A phenylalanine on a helix, beside a run of mostly nonpolar strand residues, marks this site on a WYL domain-containing protein from Vibrio. The binder is a nanobody, numbered sequentially along its chain. All structures and binding outcomes here are computed, and none has been measured.

Target sequence: MAGWRSDVELITPVEVVIQIRGRIADAFFNESTSHDFRVLKVMDSGDVLACNQTNNIPHLLRQLKAWLPDAEVLSPDWLRYQLKQELQIYLNTVM

Starting nanobody: EVQLVESGGGLVQAGGSLRLSCVASGITLKNRLLAWYRQPPGNERDWVATINKKRKVYADSVKGRFTVSRDNAKNTLYLQMNSLEPEDTATYYCWDKKDNIWGQGTLVTVSS

A model of the two together, with the target as the first chain:
């Protein structure tokens, strides 16, 4: 959508907020792909709250899956649900 | 025996600068995930900045004004604070994630 102006017709990137568990925070910061995320807060537990503005949801989901179970989508709710559904399909296939 | 000791706090006028130091003993700071937190008077402790081997990240309220750094030779974590504002008034603590060690804090007071 680069190179034209129409807010009504543009595909707007989605702001995705995630929480990374403290036990993998150091590894998360060491990965180059973590730079796709803006760090909002590092909690006393060591957990990292971060966000990413993206219009490439499949890529984001691949990144998140690499960090499971230590990554969680906090928003938007439809993305939390989509990830849950994908994982449930896998569990139903192998269980 | 493991200690983190902060220093460099004090009274400074708005717009001024301070550099805080956090000297470690009993552990080596190199490559560790380290952070600065602050507790304003009467308030909860807030995250300020984090540094690890590859990355430095800052709370939005301090981006562009504060810089975290580490001197491995001196085993010291630093926080350079520029363009200080009264809302930066707090006790500042350093934290080592690996061993969950906190310093005792150093008070920064920013007057208008």
């Amino acid at each position: 959508m680069a190179g034209w102006r129409s807010d009504v017709e543009l595909i707007t990137p989605v702001e995705v907020v995630i929480q990374i568990r403290g036990r993998i925070a150091d590894a998360f910061f060491n990965e180059s792909t973590s730079h796709d995320f803006r760090v909002l807060k590092v909690m006393d537990s060591g957990d990292v709250l971060a966000c990413n503005q993206t219009n490439n949801i499949p890529h984001l989901l691949r990144q998140l899956k690499a960090w499971l179970p230590d990554a969680e989508v906090l928003s938007p709710d439809w993305l939390r649900y989509q990830l849950k559904q994908e994982l449930q399909i896998y569990l139903n296939t192998v269980m | 025996e493991v200690q983190l000791v902060e220093s460099g706090g004090g009274l400074v006028q708005a717009g001024g600068s301070l550099r805080l130091s956090c000297v470690a003993s009993g552990i080596t700071l190199k490559n560790r995930l380290l952070a600065w937190y602050r507790q304003p008077p009467g308030n909860e402790r807030d995250w300020v900045a984090t540094i690890n081997k590859k990355r430095k990240v800052y709370a939005d309220s301090v981006k562009g004004r504060f810089t975290v750094s580490r001197d491995n030779a001196k085993n010291t974590l630093y926080l350079q604070m520029n363009s200080l504002e009264p809302e930066d008034t707090a006790t500042y603590y350093c934290w080592d994630k690996k061993d969950n060690i906190w310093g005792q804090g150093t008070l920064v007071t920013v007057s208008s």

The phenylalanine is target F29, flanked by D26 and N30. Binder CDR1 and CDR2 meet this helix, while the framework lies along target R38 to D44. Each mutant is compared with the parent sequence, the best design so far.

## Mutant 1

With K54Y/R55K/Y58F, the binder is predicted to bind far more weakly than the parent sequence. In the parent, binder K54 hydrogen-bonds to the backbone of target N30, and binder Y58 only grazes target V39. Binder R55 lies against target F29 and H35 and hydrogen-bonds to S34 and the F37 backbone. The mutant has no reliable placement on the target. Lysine may be unable to reproduce arginine's spread of hydrogen bonds, though the three mutations cannot be separated.

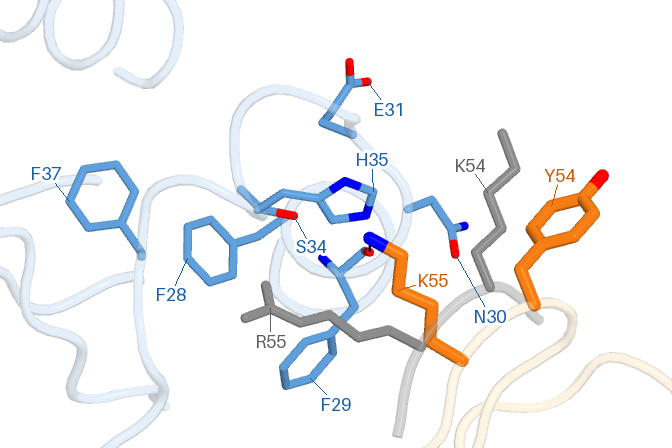
R55K and K54Y near target F29, N30, S34 and H35, with old side chains gray, new ones orange and target residues blue. Each close-up shows one of several predicted models, with close polar atoms joined by dashes; only those that persist from model to model count as bonds in the text.

## Mutant 2

L34M/N52F/K54P may render the binder less potent than the parent sequence. Binder N52 hydrogen-bonds to target D26 and N30, whereas F52 only rests against them and F29. Binder P54 loses target N30, and position 34 makes no lasting contact either way. Binder K97 gains a salt bridge to target D26, but binder L33 leaves target A25. Nonpolar packing seems a poor exchange for hydrogen bonds at this polar patch.

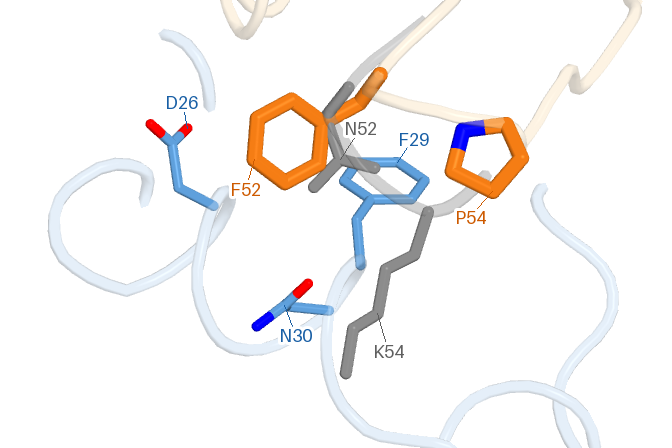
N52F and K54P beside target D26, F29 and N30.

## Mutant 3

On K54H/V57Y/K97A, the prediction is that the binder falls far short of the parent sequence. The parent's V57 sits against target F29 and V39, and its K97 touches target G22 and bonds to that backbone. The mutant cannot be placed with confidence. Tyrosine may crowd the space valine fills, but positions 54 and 97 also change.

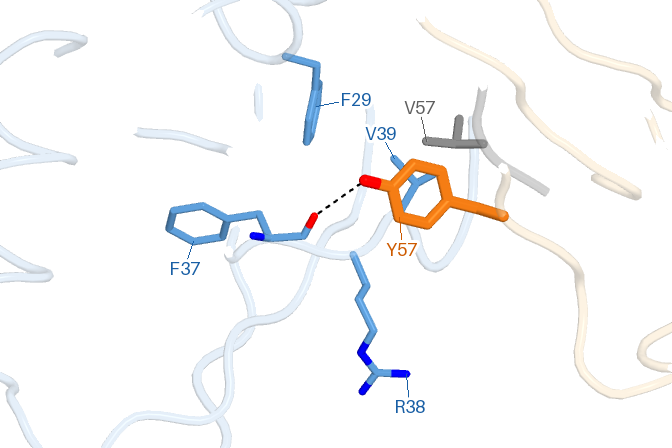
V57Y beside target F29 and V39.

## Mutant 4

K54F/Y58F/K97L seems to hurt predicted binding badly, leaving no dependable complex. Both binder lysines donate hydrogen bonds to the target backbone, at N30 and G22, which nonpolar side chains cannot do. Whether either loss is responsible is unresolved.

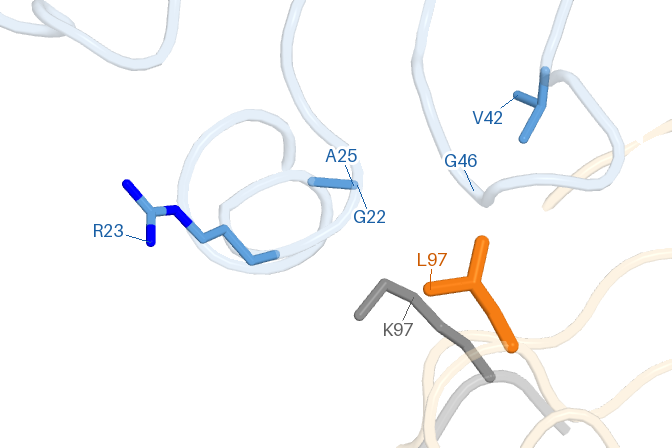
K97L near target G22, R23 and A25.

## Mutant 5

Versus the parent sequence, K54V is predicted to bind better. Binder V54 still nestles against target N30 but gives up the backbone hydrogen bond, so that bond is dispensable. A short, branched side chain may offer the same packing with less flexibility to lose on binding. K54V is carried forward.

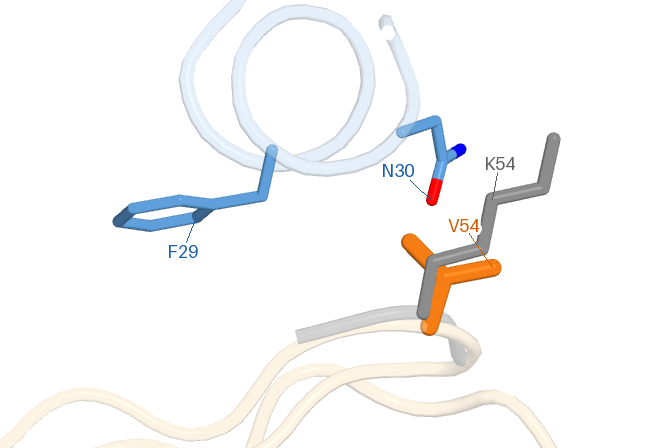
K54V beside target F29 and N30.

## Mutant 6

The N52K/V54K/V57A binder is expected to bind far more weakly than the parent sequence, and no credible binding mode emerges. Restoring lysine at 54 undoes the last gain, yet the starting design docks with it, which points to the other two mutations. Binder K52 is probably too long to copy asparagine's bonds to target D26 and N30, and binder A57 offers less surface to target F29 and V39.

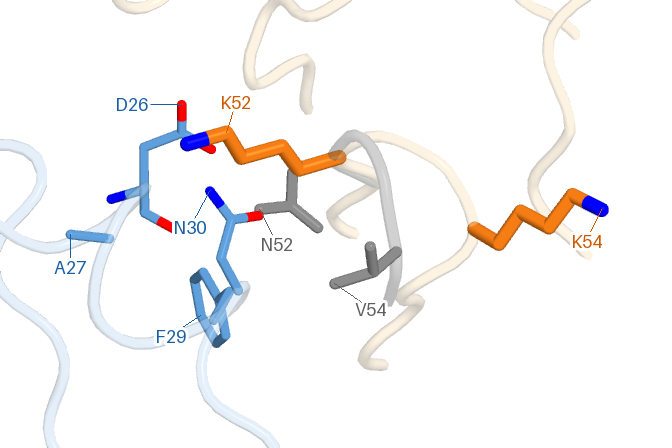
N52K and V54K near target D26, F29 and N30, with the mutant laid onto the parent's pose.

## Mutant 7

N52H/V54K/V57S may leave the binder far less potent than the parent sequence. The same positions change, and again the model finds no firm placement. Histidine can hydrogen-bond, but its ring may not suit the geometry of target D26 and N30. Serine at 57 would put a hydroxyl against the nonpolar target F29 and V39.

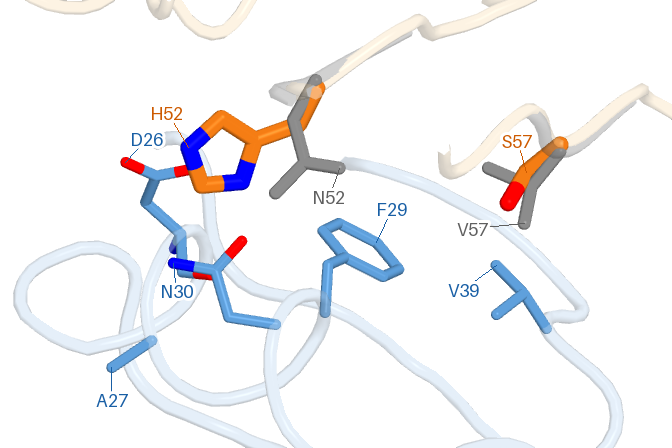
N52H and V57S near target D26, F29, N30 and V39, overlaid on the parent's pose.

## Mutant 8

Carrying T50D/R55F/W95Y, the binder underperforms the parent sequence by a wide margin in the prediction, with no trustworthy pose. In the parent, binder T50 brushes target F29 and V42, and binder W95 brushes target D44 and G46. Aspartate at 50 would bring charge to a hydrophobic patch, and phenylalanine at 55 cannot bond to target S34 or F37. Either could contribute.

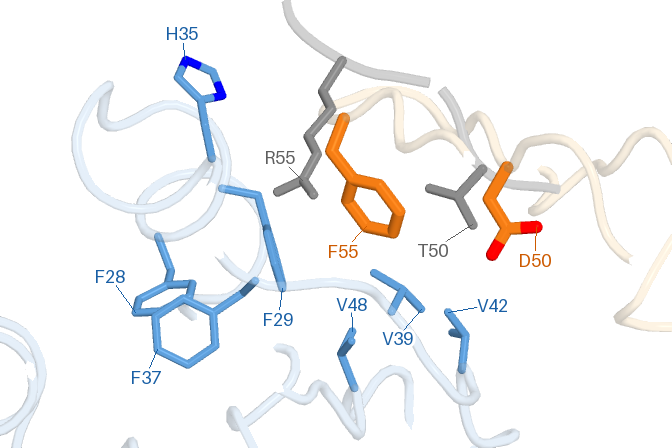
R55F and T50D near target F29, H35, F37 and V42.

## Mutant 9

V54N/R55K/K97S appears very damaging to predicted binding, and the complex is no longer modelled reliably. The mutations alter the binder's contacts with target N30, S34 and G22 at once. R55K recurs from mutant 1 with the same outcome, which suggests, without isolating it, that positive charge alone cannot replace arginine.

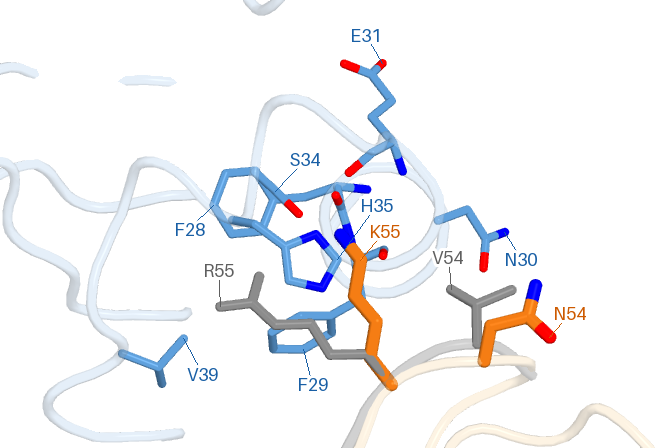
R55K and V54N near target F29, N30, S34 and H35, with the mutant set on the parent's pose.

## Mutant 10

Against the parent sequence, T50G is computed to bind far worse. This mutation alone leaves no confident placement, although binder T50 only skims target F29 and V42. Such light contacts do not explain the result. Glycine may open a cavity or loosen the strand leading into CDR2.

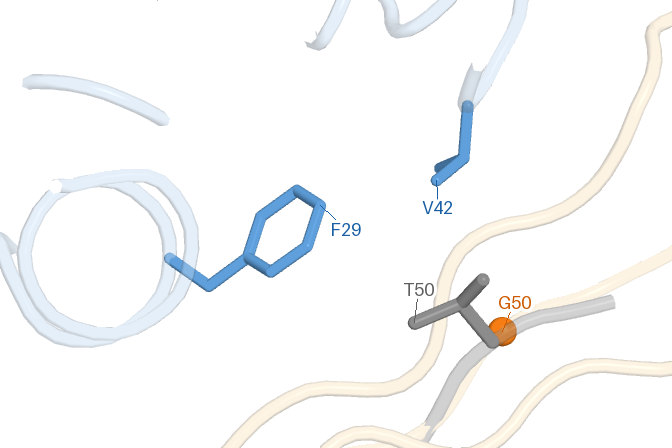
T50G beside target F29 and V42.

## Mutant 11

With L33M/W95S/D99Y, the binder is predicted to bind more strongly than the parent sequence. Binder M33 keeps leucine's contacts with target A25, D26 and F29. Binder S95 drops tryptophan's faint touch on target D44 and G46, and position 99 has no lasting contact before or after.

The gains lie elsewhere. Binder Y37 now packs against target M43 and binder T50 against target V42, while binder K97 leaves target G22 for the D44 backbone. Removing the bulky tryptophan may let the binder settle closer to the strand, but no mutation can be credited alone. All three are carried forward.

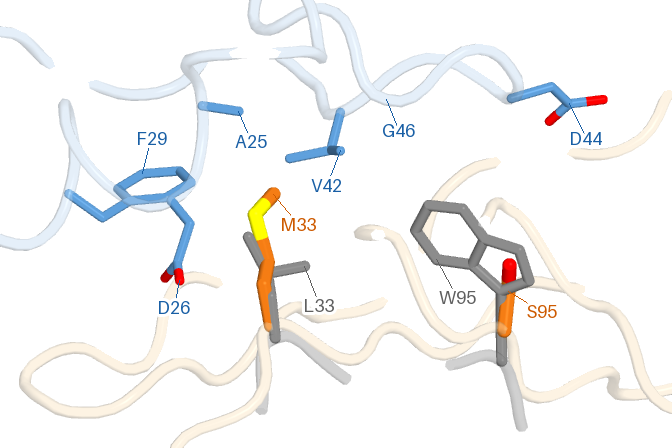
L33M and W95S near target A25, D26, F29, D44 and G46.

## Mutant 12

L34M/V54P/Y99D may make the binder less potent than the parent sequence. Positions 34 and 99 stay clear of the target, and binder P54 loses target N30, as in mutant 2. Binder N52 also loses its bond to target N30, R55 its bond to the S34 backbone, and M33 its contact with D26. New contacts from binder K53 to target N30 and binder M33 to target V42 apparently do not compensate. Proline may distort CDR2, although L34M accompanies it both times.

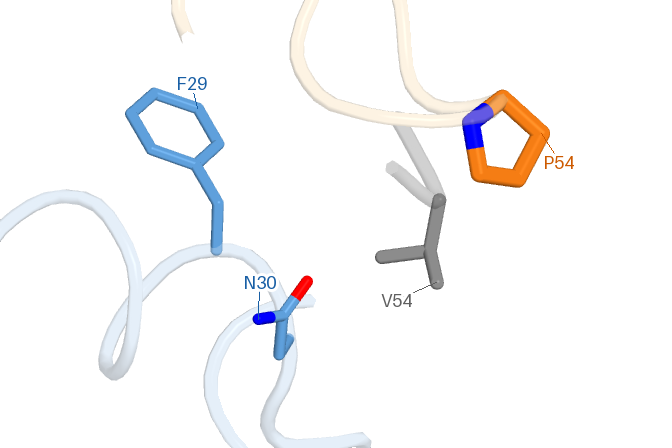
V54P beside target F29 and N30.

## Mutant 13

The T50E/N52S/V57Y binder is expected to trail the parent sequence by far, and it finds no convincing placement. Glutamate would put a charge against target V42, serine shortens the reach to target D26 and N30, and tyrosine adds bulk at target F29 and V39. Any of these could disturb the fit.

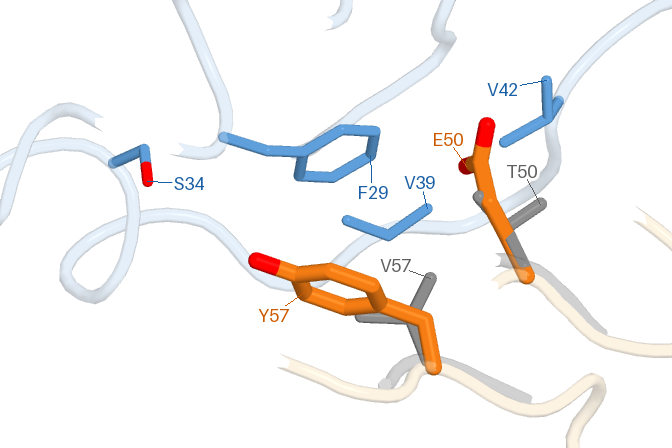
V57Y and T50E near target F29, V39 and V42, superimposed on the parent's pose.

## Mutant 14

T50S/R55N/V57L seems to hurt predicted binding severely, with no reliable pose remaining. T50S and V57L look conservative, but both remove beta-branched side chains from the target's hydrophobic patch. Binder N55 is probably too short to span target F29, S34 and H35 as arginine does.

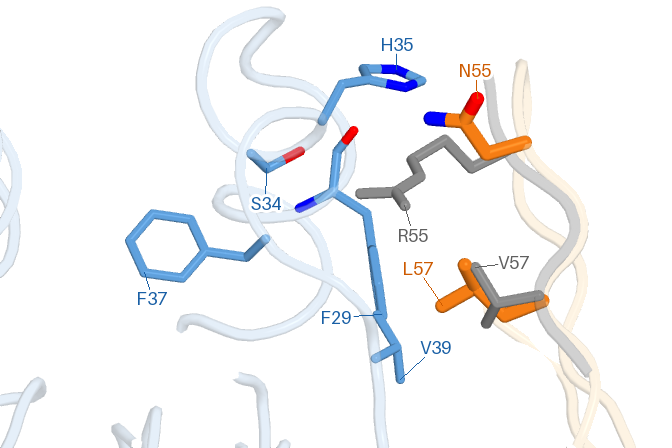
R55N and V57L near target F29, S34, H35 and V39, with the mutant laid over the parent's pose.

## Mutant 15

Versus the parent sequence, N31S/N52S/K53N is modelled to bind far worse. Binder positions 31 and 53 remain at the fringe of target D26 and N30, respectively. Binder S52 touches target F29 but makes none of asparagine's hydrogen bonds, the likeliest cause of the decline. Binder T50 also loses its packing on target V42, and binder N100 its bond to the target D44 backbone.

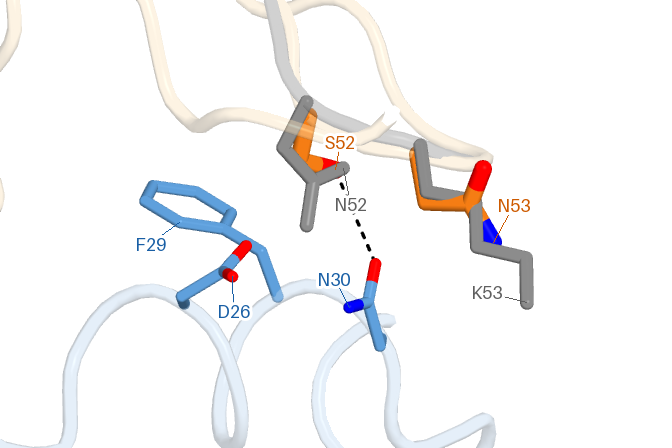
N52S and K53N beside target D26, F29 and N30.

## Mutant 16

With T50S alone, the binder is predicted to bind more weakly than the parent sequence. Serine keeps the hydroxyl but lacks the methyl, and it hardly reaches target V42, even as binder M33 gains contact there. Together with T50G, this suggests that threonine's shape helps fill the space beside V42.

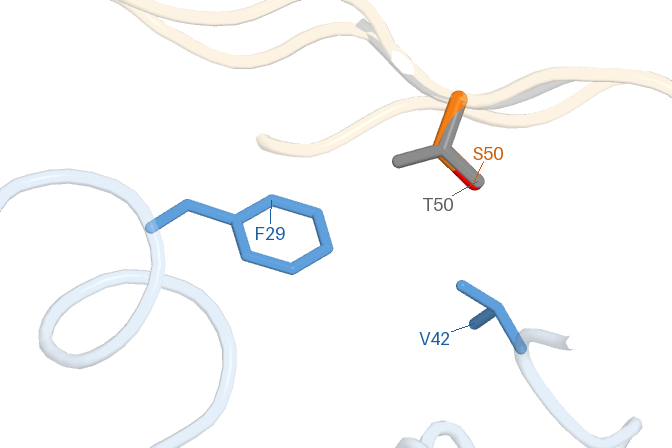
T50S beside target F29 and V42.

## What the predictions favor

The best design is mutant 11, which differs from the start by L33M/K54V/W95S/D99Y. It is predicted to bind far better than the start, with a confidently modelled interface.

Final nanobody: EVQLVESGGGLVQAGGSLRLSCVASGITLKNRMLAWYRQPPGNERDWVATINKVRKVYADSVKGRFTVSRDNAKNTLYLQMNSLEPEDTATYYCSDKKYNIWGQGTLVTVSS

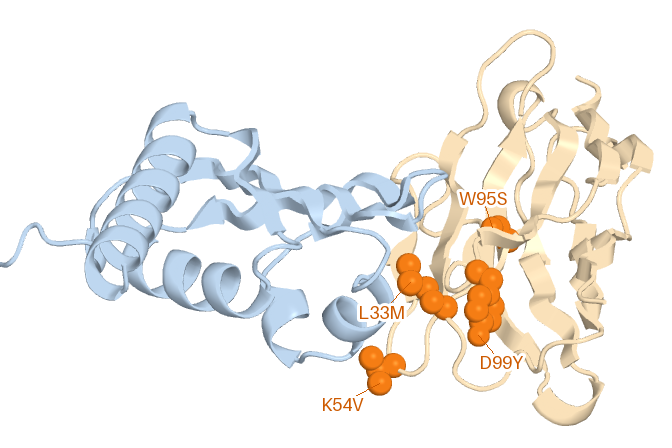
The final complex, with the target pale blue, the binder pale orange and side chains that differ from the start as orange spheres.

The predictions favor closely fitted side chains around target F29, V39 and V42: methionine or leucine at binder 33, threonine at 50 and valine at 57. At the polar rim, they favor binder N52 bonding to target D26 and N30, compact V54 against target N30, and R55 reaching target S34 and H35. Every mutant that changes 52, 55 or 57 fares worse, though always alongside other mutations.

Along the target's strand, binder W47 covers V39 to V42, and binder Y37 bonds to the V42 and M43 backbone. Binder D60 and R45 form salt bridges with target R38 and D44, and binder K97, N100 and W102 also gather on D44. These framework contacts are never mutated, so their weight is untested, and M33, S95 and Y99 are supported only as a set.

The predictions argue against shrinking binder T50 and, less directly, against charge at 50, proline or aromatic rings at 54, and any replacement that gives up the hydrogen bonds of N52 or R55.